The target is a DUF2202 domain-containing protein from Hyphomonas sp.

Target sequence: MVPATSAAQAPLPEPVIEALHLALADERHALATYTIVLDRFGDVRPFINIARAEQRHIDALLPLYQRYGVAVPVDETEIDPRTETLDLKGLCEIGVAAEIENVRLYDEDLLPRVQNYPDIARVLNALRDASANNHLPAFQRCVARSGRPGYGAGGGRK

Starting nanobody (both chains are numbered sequentially): QVQLQESGGGLVQAGGSLRLSCTASGRTSLIITMGWFRQAPGKDREFVAAINLDDGSTDNAGSVKGRFTISRDNAKNTVYLQMNSLKPEDTAVYYCAASYSEYRLQESDYKYWGQGTQVTVSS

Co-folded model of the target and the binder:
């Protein structure tokens, strides 16, 4: 069996691998959390739209694992118990805080680790931008509505 | 938690047709991909067909292309596998599978699985 050519290239530095794992774990945690919110409250915005986005982010990370020959970690996501008890406003407030902290983590920690890998950096920048430009404002609007569902496009399909 | 229920399996003569159904229940709003796999005795489970529930795009394994058609009825949370021109080598347990992911060709792409329905094609 001929070894894969990418496996013969320099392996990713451990800090870069750790950045991939942290990004993936964050997306898996968000998806699992928002899935519970949808179970409790139905297909409410912003949770339905953000949950769908989190799966797309997971799907965007996985090719990087394959490209660099990195094993994909087993999904060991644990659910914050508050997800089961808070009302929608409380969950949206947690969402605001989480997205602010996520942007900071990417800007201050994850993106610097991957600066020499343009393909990885492009994906992580897209995830960071989704948090800053899409998810954070959506959670902020939810808080302003006291957790009531917004009007407009839901996550439904035909 | 998503549950998948297959139906429509059975015994059919070679050259005949059969339609399998798979209905999803539970937390279905995040399911974007549904598909069919099959497993003959003593063999690995193999991909048959898949459909993206949002845009209707499909994939079929080469061995069934032109003979099997996957389709969806999103109002019923159901996908169908229309199997025409059946051959004895199509004999297998057919499993419905579902995923939140757009990737759909490999067994590992799927998180939820049905219990399977037997299809037997007699010569």
């Amino acid at each position: 069996m001929v070894p894969a050519t990418s496996a013969a290239q320099a392996p990713l530095p451990e800090p870069v691998i750790e950045a991939l794992h942290l990004a993936l774990a964050d997306e898996r945690h968000a998806l699992a959390t928002y899935t519970i919110v949808l179970d409790r409250f139905g297909d409410v915005r912003p949770f339905i739209n953000i949950a769908r986005a989190e799966q797309r982010h997971i799907d965007a990370l996985l090719p990087l694992y394959q490209r660099y020959g990195v094993a994909v970690p087993v999904d060991e996501t644990e659910i914050d118990p508050r997800t089961e008890t808070l009302d929608l406003k409380g969950l949206c407030e947690i969402g605001v805080a989480a997205e602010i902290e996520n942007v900071r983590l990417y800007d201050e920690d994850l993106l610097p680790r991957v600066q020499n890998y343009p393909d990885i950096a492009r994906v992580l920048n897209a995830l960071r931008d989704a948090s800053a430009n899409n998810h954070l404002p959506a959670f902020q609007r939810c808080v302003a509505r006291s957790g009531r569902p917004g009007y407009g496009a839901g996550g439904g399909r035909k | 938690q998503v549950q998948l229920q297959e139906s429509g399996g059975g015994l059919v003569q070679a050259g005949g047709s059969l339609r399998l159904s798979c209905t999803a229940s539970g937390r279905t709003s995040l399911i974007i991909t549904m598909g069919w796999f099959r497993q003959a005795p003593g063999k690995d489970r193999e991909f048959v067909a898949a459909i993206n529930l949002d845009d209707g795009s499909t994939d079929n394994a080469g061995s069934v292309k032109g003979r099997f058609t996957i389709s969806r009825d999103n109002a019923k949370n159901t996908v169908y596998l229309q199997m025409n021109s059946l051959k004895p080598e199509d004999t297998a347990v057919y499993y419905c599978a579902a995923s939140y992911s757009e990737y759909r060709l490999q067994e590992s792409d799927y998180k939820y699985w049905g219990q399977g329905t037997q299809v037997t094609v007699s010569s």

Every structure and binding outcome here is computed rather than measured.

Q: The first candidate makes Ser101→Leu and Glu102→Ala in the binder's CDR3. Both old residues hydrogen-bond to the target's helical Asp59, Glu102 through its backbone while holding a like charge nearby. If built, would this candidate beat the starting design, its parent?

A: Yes, it is predicted to. Leu101 packs on target Ile58, and Ala102 keeps the backbone bond. Binder Leu30 gains contact with target Gln55 and binder Gln1 with target Asp39, while binder Tyr103 loses a bond to Asp59's backbone. Added hydrophobic packing and relief of repulsion may both help, though neither is tested alone. This becomes the parent.

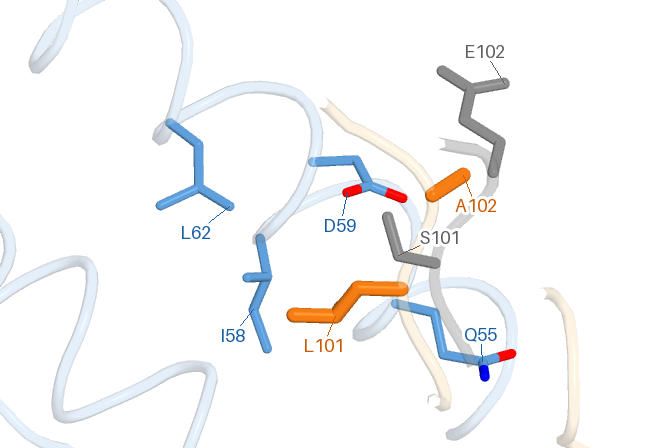
Ser101→Leu and Glu102→Ala beside target Gln55, Ile58, Asp59 and Leu62, with old side chains gray, new ones orange and target residues blue. Throughout, dashed lines are the polar contacts of just the one model drawn; the text counts only contacts that most of the models share.

Q: Binder Ala102 holds target Asp59 only through its backbone. Does Ala102→Lys do anything to predicted binding?

A: Yes, it weakens it. Lys102 keeps that bond but forms no salt bridge, and neighbouring Tyr103 loses its own backbone bond to Asp59. The long side chain may unsettle the loop without offering anything in return. Ala102 stays.

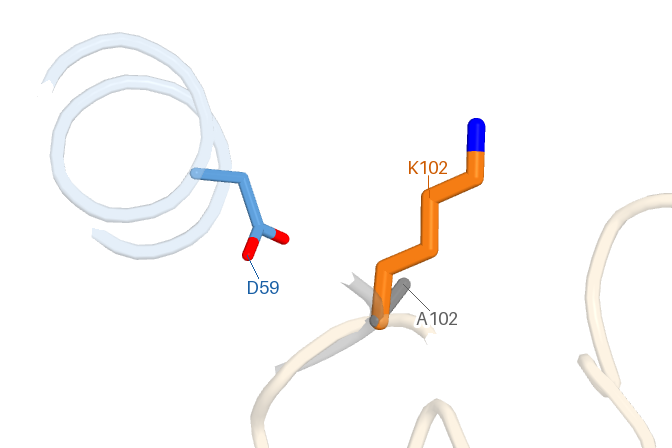
Ala102→Lys beside target Asp59.

Q: Binder Tyr103, in CDR3, makes a backbone hydrogen bond to target Asp59 and packs on Leu62 and Pro63 of the same helix. What is Tyr103→Arg likely to do to binding?

A: Likely diminish it greatly. The model can no longer place the binder reliably. A long, charged side chain may be a poor match for the nonpolar Leu62 and Pro63 surface. The parent is kept.

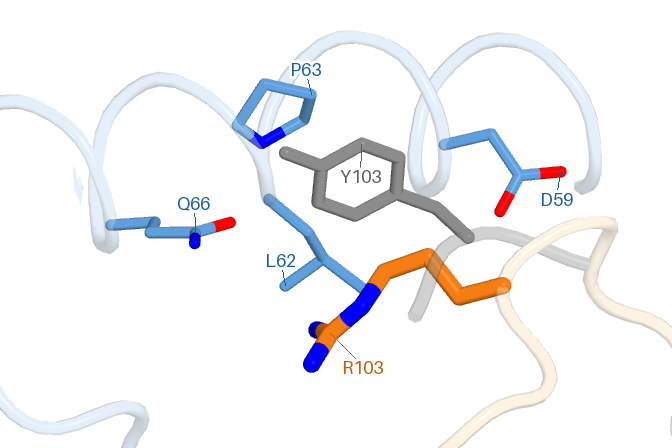
Tyr103→Arg beside target Asp59, Leu62, Pro63 and Gln66.

Q: Binder Ile32, in CDR1, packs on the target's helical Gln55, while Gln106, in CDR3, has no consistent contact. Do Ile32→Thr and Gln106→Arg together improve recognition of the target?

A: Yes, predicted recognition improves. Thr32 hydrogen-bonds to Gln55, and Arg106 packs on Val72 in a target loop, despite approaching the like charge of target Arg28. At target Asp39, binder Arg27 gains packing and Gln1 loses its bond. A hydroxyl plausibly suits Gln55's amide, and arginine has a long reach, but the credit cannot be divided. Both edits carry forward.

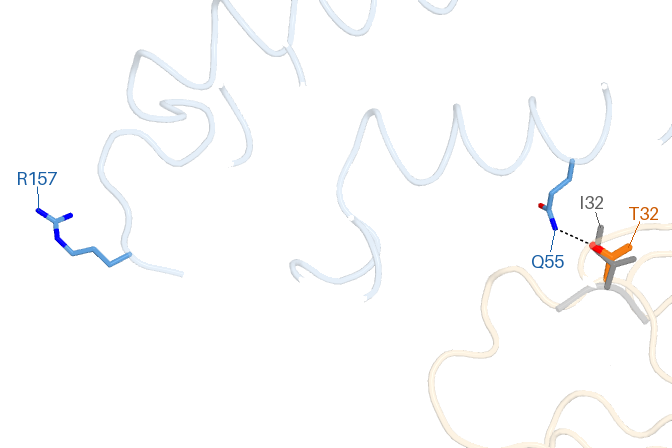
Ile32→Thr beside target Gln55 and Arg157.

Q: Binder Arg27, in CDR1, forms salt bridges with target Asp39 and Asp43, bonds to Leu38's backbone and packs around Leu38, Asp39 and Gly42. Binder Leu101 rests on target Ile58 and Asp59. Should Arg27→Gly with Leu101→Pro bind worse than the parent?

A: Yes, far worse by prediction, with no trustworthy binding arrangement. Glycine removes the charge facing an acidic patch, and proline constrains the CDR3 backbone. Either could be responsible, and neither is kept.

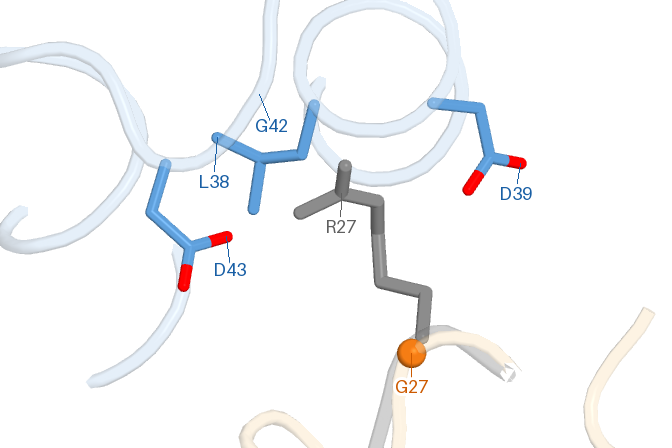
Arg27→Gly, laid onto the parent's pose, beside target Leu38, Asp39, Gly42 and Asp43.

Q: Binder Tyr100, in CDR3, packs on the target's helical Leu31 and Gln55, and its backbone bonds to Gln55. Would a Tyr100→Ser candidate beat the parent?

A: Probably not; it is predicted to fall far short, and its position on the target becomes uncertain. Serine is presumably too small and polar to cover Leu31. The parent stands.

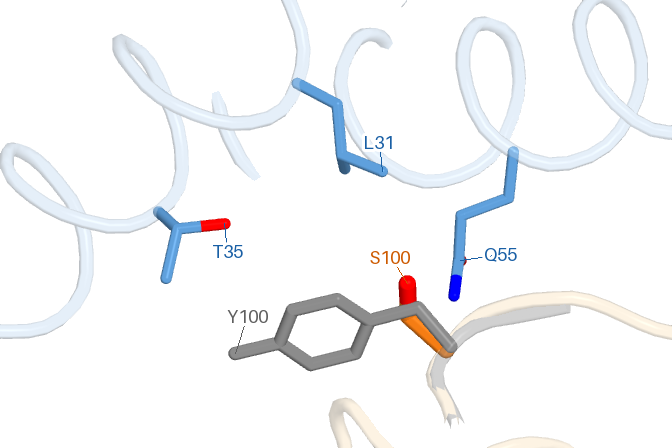
Tyr100→Ser, laid onto the parent's pose, beside target Leu31, Thr35 and Gln55.

Q: With binder Tyr100 still against target Leu31 and Gln55, does Tyr100→Met do anything to binding?

A: Yes, it strengthens it in the model. Met100 keeps the Leu31 packing and the backbone bond to Gln55, though it no longer packs on Gln55. Binder Lys111 also gains a salt bridge with Asp75 in a target loop. Taken with serine's result, this suggests that the site needs hydrophobic bulk rather than a ring, and that a flexible chain may fit more easily. Met100 joins the parent.

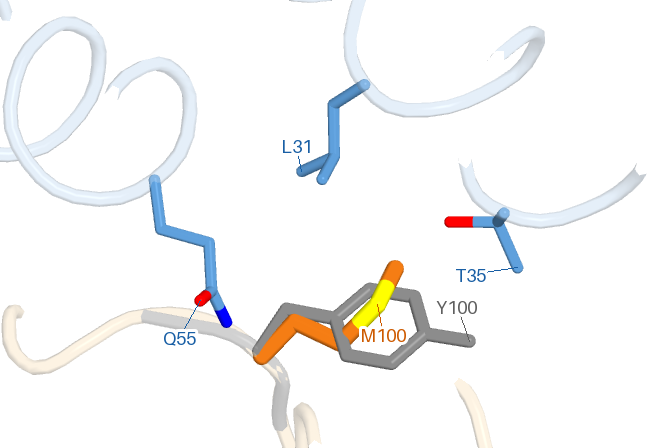
Tyr100→Met beside target Leu31, Thr35 and Gln55.

Q: Binder Leu30, in CDR1, packs on target Leu38, Ala51 and Gln55, with a backbone bond to Gln55. Binder Arg106 lies on target Val72, near Arg28. What are Leu30→Lys and Arg106→Glu likely to do to binding?

A: Likely diminish it severely; no dependable pose emerges. Glutamate might complement Arg28, but lysine brings charge into a largely nonpolar site, and Arg106's packing may be lost too. The pair does not reveal which matters more, and both are dropped.

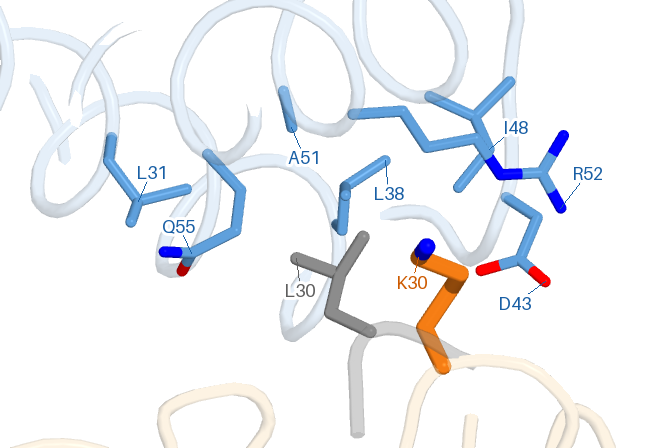
Leu30→Lys beside target Leu31, Leu38, Asp43, Ile48, Ala51, Arg52 and Gln55.

Q: Binder Leu105, in CDR3, has no lasting contact with the target. Does Leu105→Gly improve recognition?

A: Yes, recognition is predicted to improve. Gly105 makes no steady contact either, so contacts do not explain the gain. Glycine may let the loop bend more comfortably between its contacting residues. The edit carries forward.

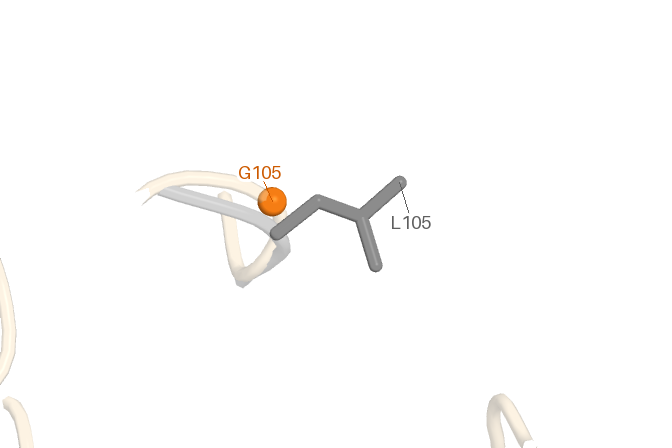
Leu105→Gly, with no target residue close enough to be drawn.

Q: Binder Ala102 still bonds to target Asp59 through its backbone. Should Ala102→Leu bind worse than the parent?

A: Yes, it is expected to be much worse, and the model cannot settle on a pose. Glutamate and lysine both allowed one, so leucine's branched, nonpolar bulk may be especially awkward here. Small alanine remains in place.

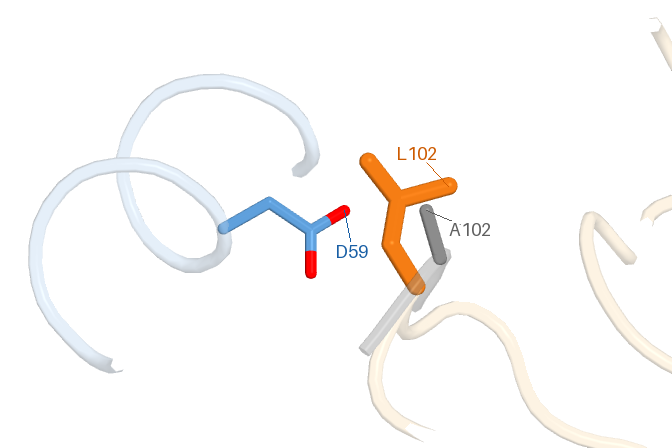
Ala102→Leu, laid onto the parent's pose, beside target Asp59.

Q: Binder Ile31, in CDR1, has no regular target contact. Binder Tyr103 now packs on target Leu62 and hydrogen-bonds to Gln66, alongside its backbone bond to Asp59. Would Ile31→Thr with Tyr103→Asn beat the parent?

A: Probably not; they are predicted to be about even. Thr31 stays off the target, while Asn103 keeps the Asp59 backbone bond and Leu62 packing but loses Gln66. The retained contacts may be the ones that matter most. The parent is unchanged.

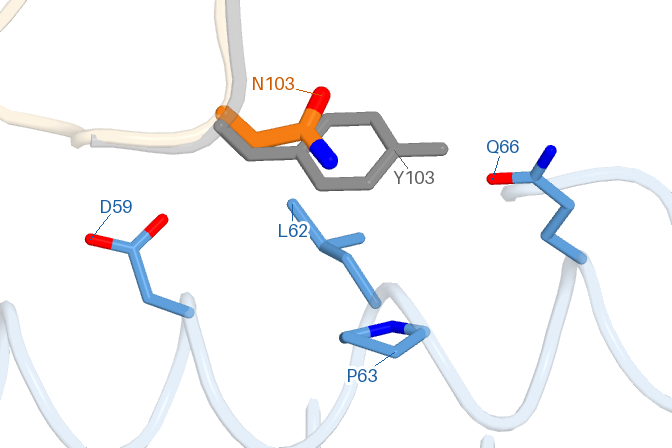
Tyr103→Asn, from the paired candidate, beside target Asp59, Leu62, Pro63 and Gln66.

Q: Starting again from binder Tyr103 against target Asp59, Leu62 and Gln66, does Tyr103→Asn alone do anything to binding?

A: Not really; the prediction is neutral. Asn103 keeps its backbone bond and Leu62 packing, and its side chain now bonds to both the backbone and side chain of Asp59, perhaps offsetting the loss of Gln66. A ring therefore seems optional here, although arginine was not tolerated. The comparison also suggests that Ile31→Thr did little. Tyr103 stays.

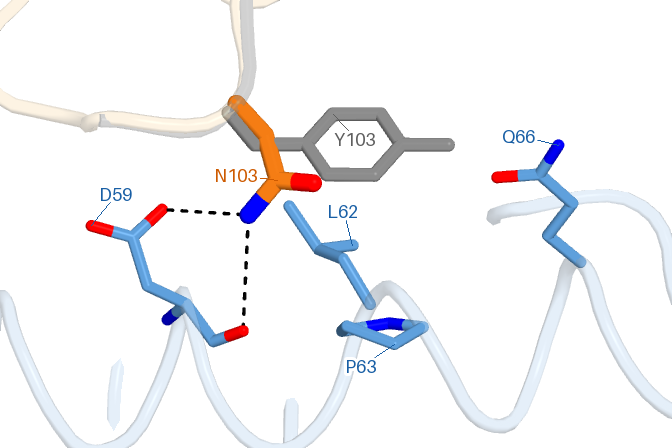
Tyr103→Asn alone beside target Asp59, Leu62, Pro63 and Gln66.

Q: Binder Thr32 hydrogen-bonds to target Gln55, and Asp109, in CDR3, only grazes target Leu62. What are Thr32→Ser and Asp109→Ser likely to do to binding?

A: Likely diminish it sharply, leaving no credible pose. The contacts offer little explanation, since serine keeps a hydroxyl and Asp109 contributes little directly. Threonine's branching or the aspartate may help shape the loops. Neither edit is kept.

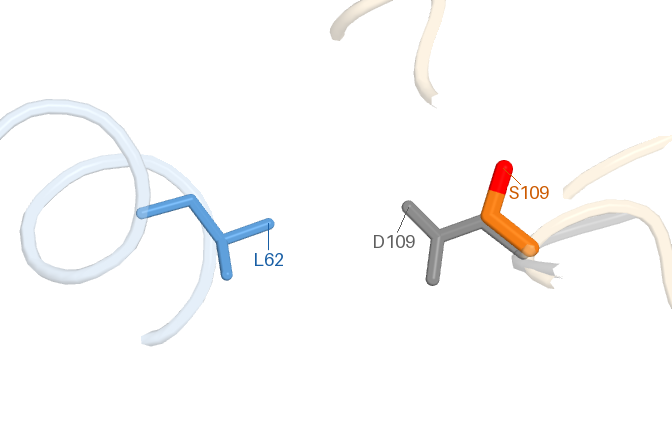
Asp109→Ser, laid onto the parent's pose, beside target Leu62.

Q: Binder Ser29, in CDR1, hydrogen-bonds to Asp43 in a target loop, and Leu101 packs on target Ile58 and Asp59. Do Ser29→Thr and Leu101→Arg improve recognition?

A: No, predicted recognition worsens greatly, and the binder's placement becomes unreliable. Arginine would put a large charged group by hydrophobic Ile58 and near target Arg28, but threonine's extra methyl could also crowd Asp43. The cause remains open, and the parent stands.

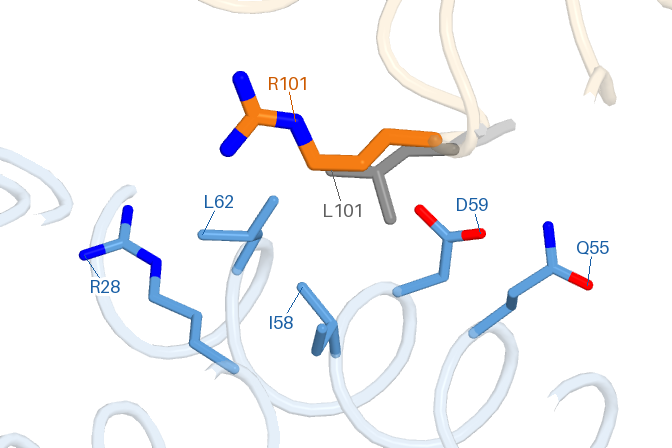
Leu101→Arg, laid onto the parent's pose, beside target Arg28, Gln55, Ile58, Asp59 and Leu62.

Q: Binder Arg106 packs on target Val72 and sits near target Arg28. Should Arg106→Lys bind worse than the parent?

A: Yes, far worse in the model. Lys106 finds no stable contact, and binder Lys111 loses its salt bridge with target Asp75. Since the charge is unchanged, arginine's reach and flat guanidinium group probably matter, perhaps by steadying this part of CDR3. Arg106 stays.

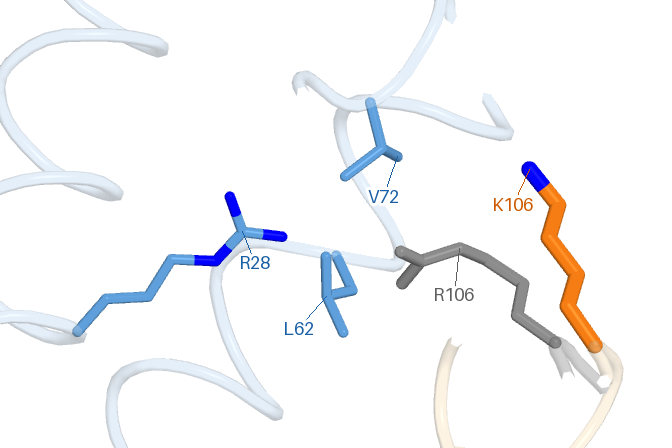
Arg106→Lys beside target Arg28, Leu62 and Val72.

Q: Binder Tyr103 touches target Asp59, Leu62 and Gln66, while neighbouring Arg104 has no persistent contact. Would Tyr103→Asn with Arg104→Trp beat the parent?

A: Probably not; the prediction puts them about level. Asn103 again bonds to Asp59 and packs on Leu62, and Trp104 does not engage the target. As Tyr103→Asn alone was neutral, position 104 seems tolerant of this large change. The parent is retained.

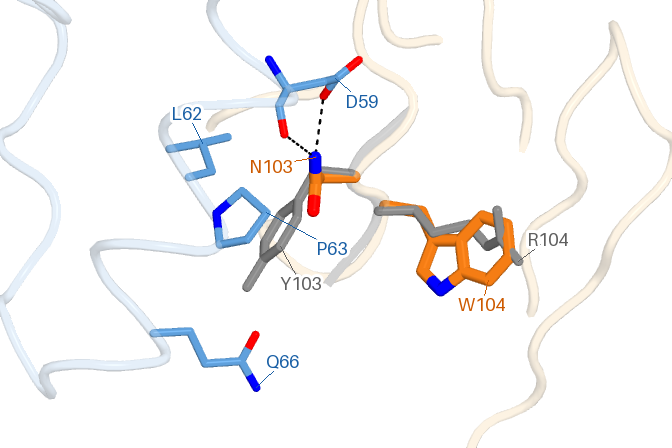
Tyr103→Asn and Arg104→Trp beside target Asp59, Leu62, Pro63 and Gln66.

The best design overall carries Ile32→Thr, Tyr100→Met, Ser101→Leu, Glu102→Ala, Leu105→Gly and Gln106→Arg. It has a confidently modelled interface and is predicted to bind far better than the starting nanobody.

Final sequence: QVQLQESGGGLVQAGGSLRLSCTASGRTSLITTMGWFRQAPGKDREFVAAINLDDGSTDNAGSVKGRFTISRDNAKNTVYLQMNSLKPEDTAVYYCAASMLAYRGRESDYKYWGQGTQVTVSS

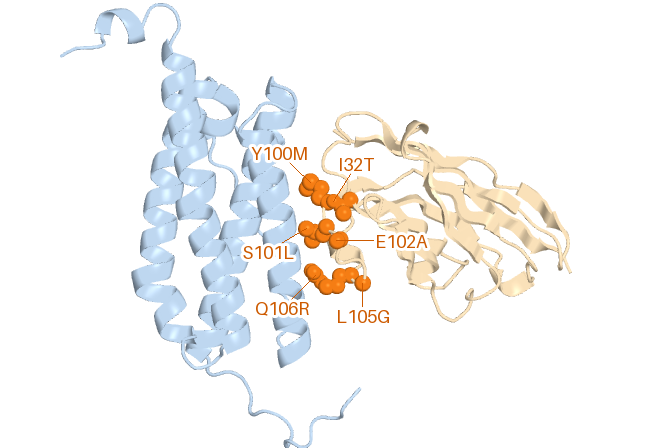
The final complex, with the target pale blue, the binder pale orange and side chains that differ from the start as orange spheres.

For this target, the predictions favor hydrophobic side chains on its helices: binder Met100 on target Leu31, Leu101 on Ile58, and Leu30 on Leu38 and Ala51. Target Gln55 takes hydrogen bonds from binder Thr32 and the backbones of Leu30 and Met100. Target Asp59 takes them from the backbones of positions 102 and 103, where alanine suits the first and tyrosine or asparagine, packed on target Leu62, suits the second. Around the edges, binder Arg27, Ser29 and Lys111 meet target Asp39, Asp43 and Asp75 respectively. Arginine is favored at 106, against target Val72, and glycine at 105 despite its lack of contact.

The predictions argue against serine at 100, lysine or leucine at 102, arginine at 103 and lysine at 106. Edits at 27, 29, 30, 32, 101 and 109 also appear in large predicted losses, but only in pairs, so those positions call for caution without being individually shown to be essential.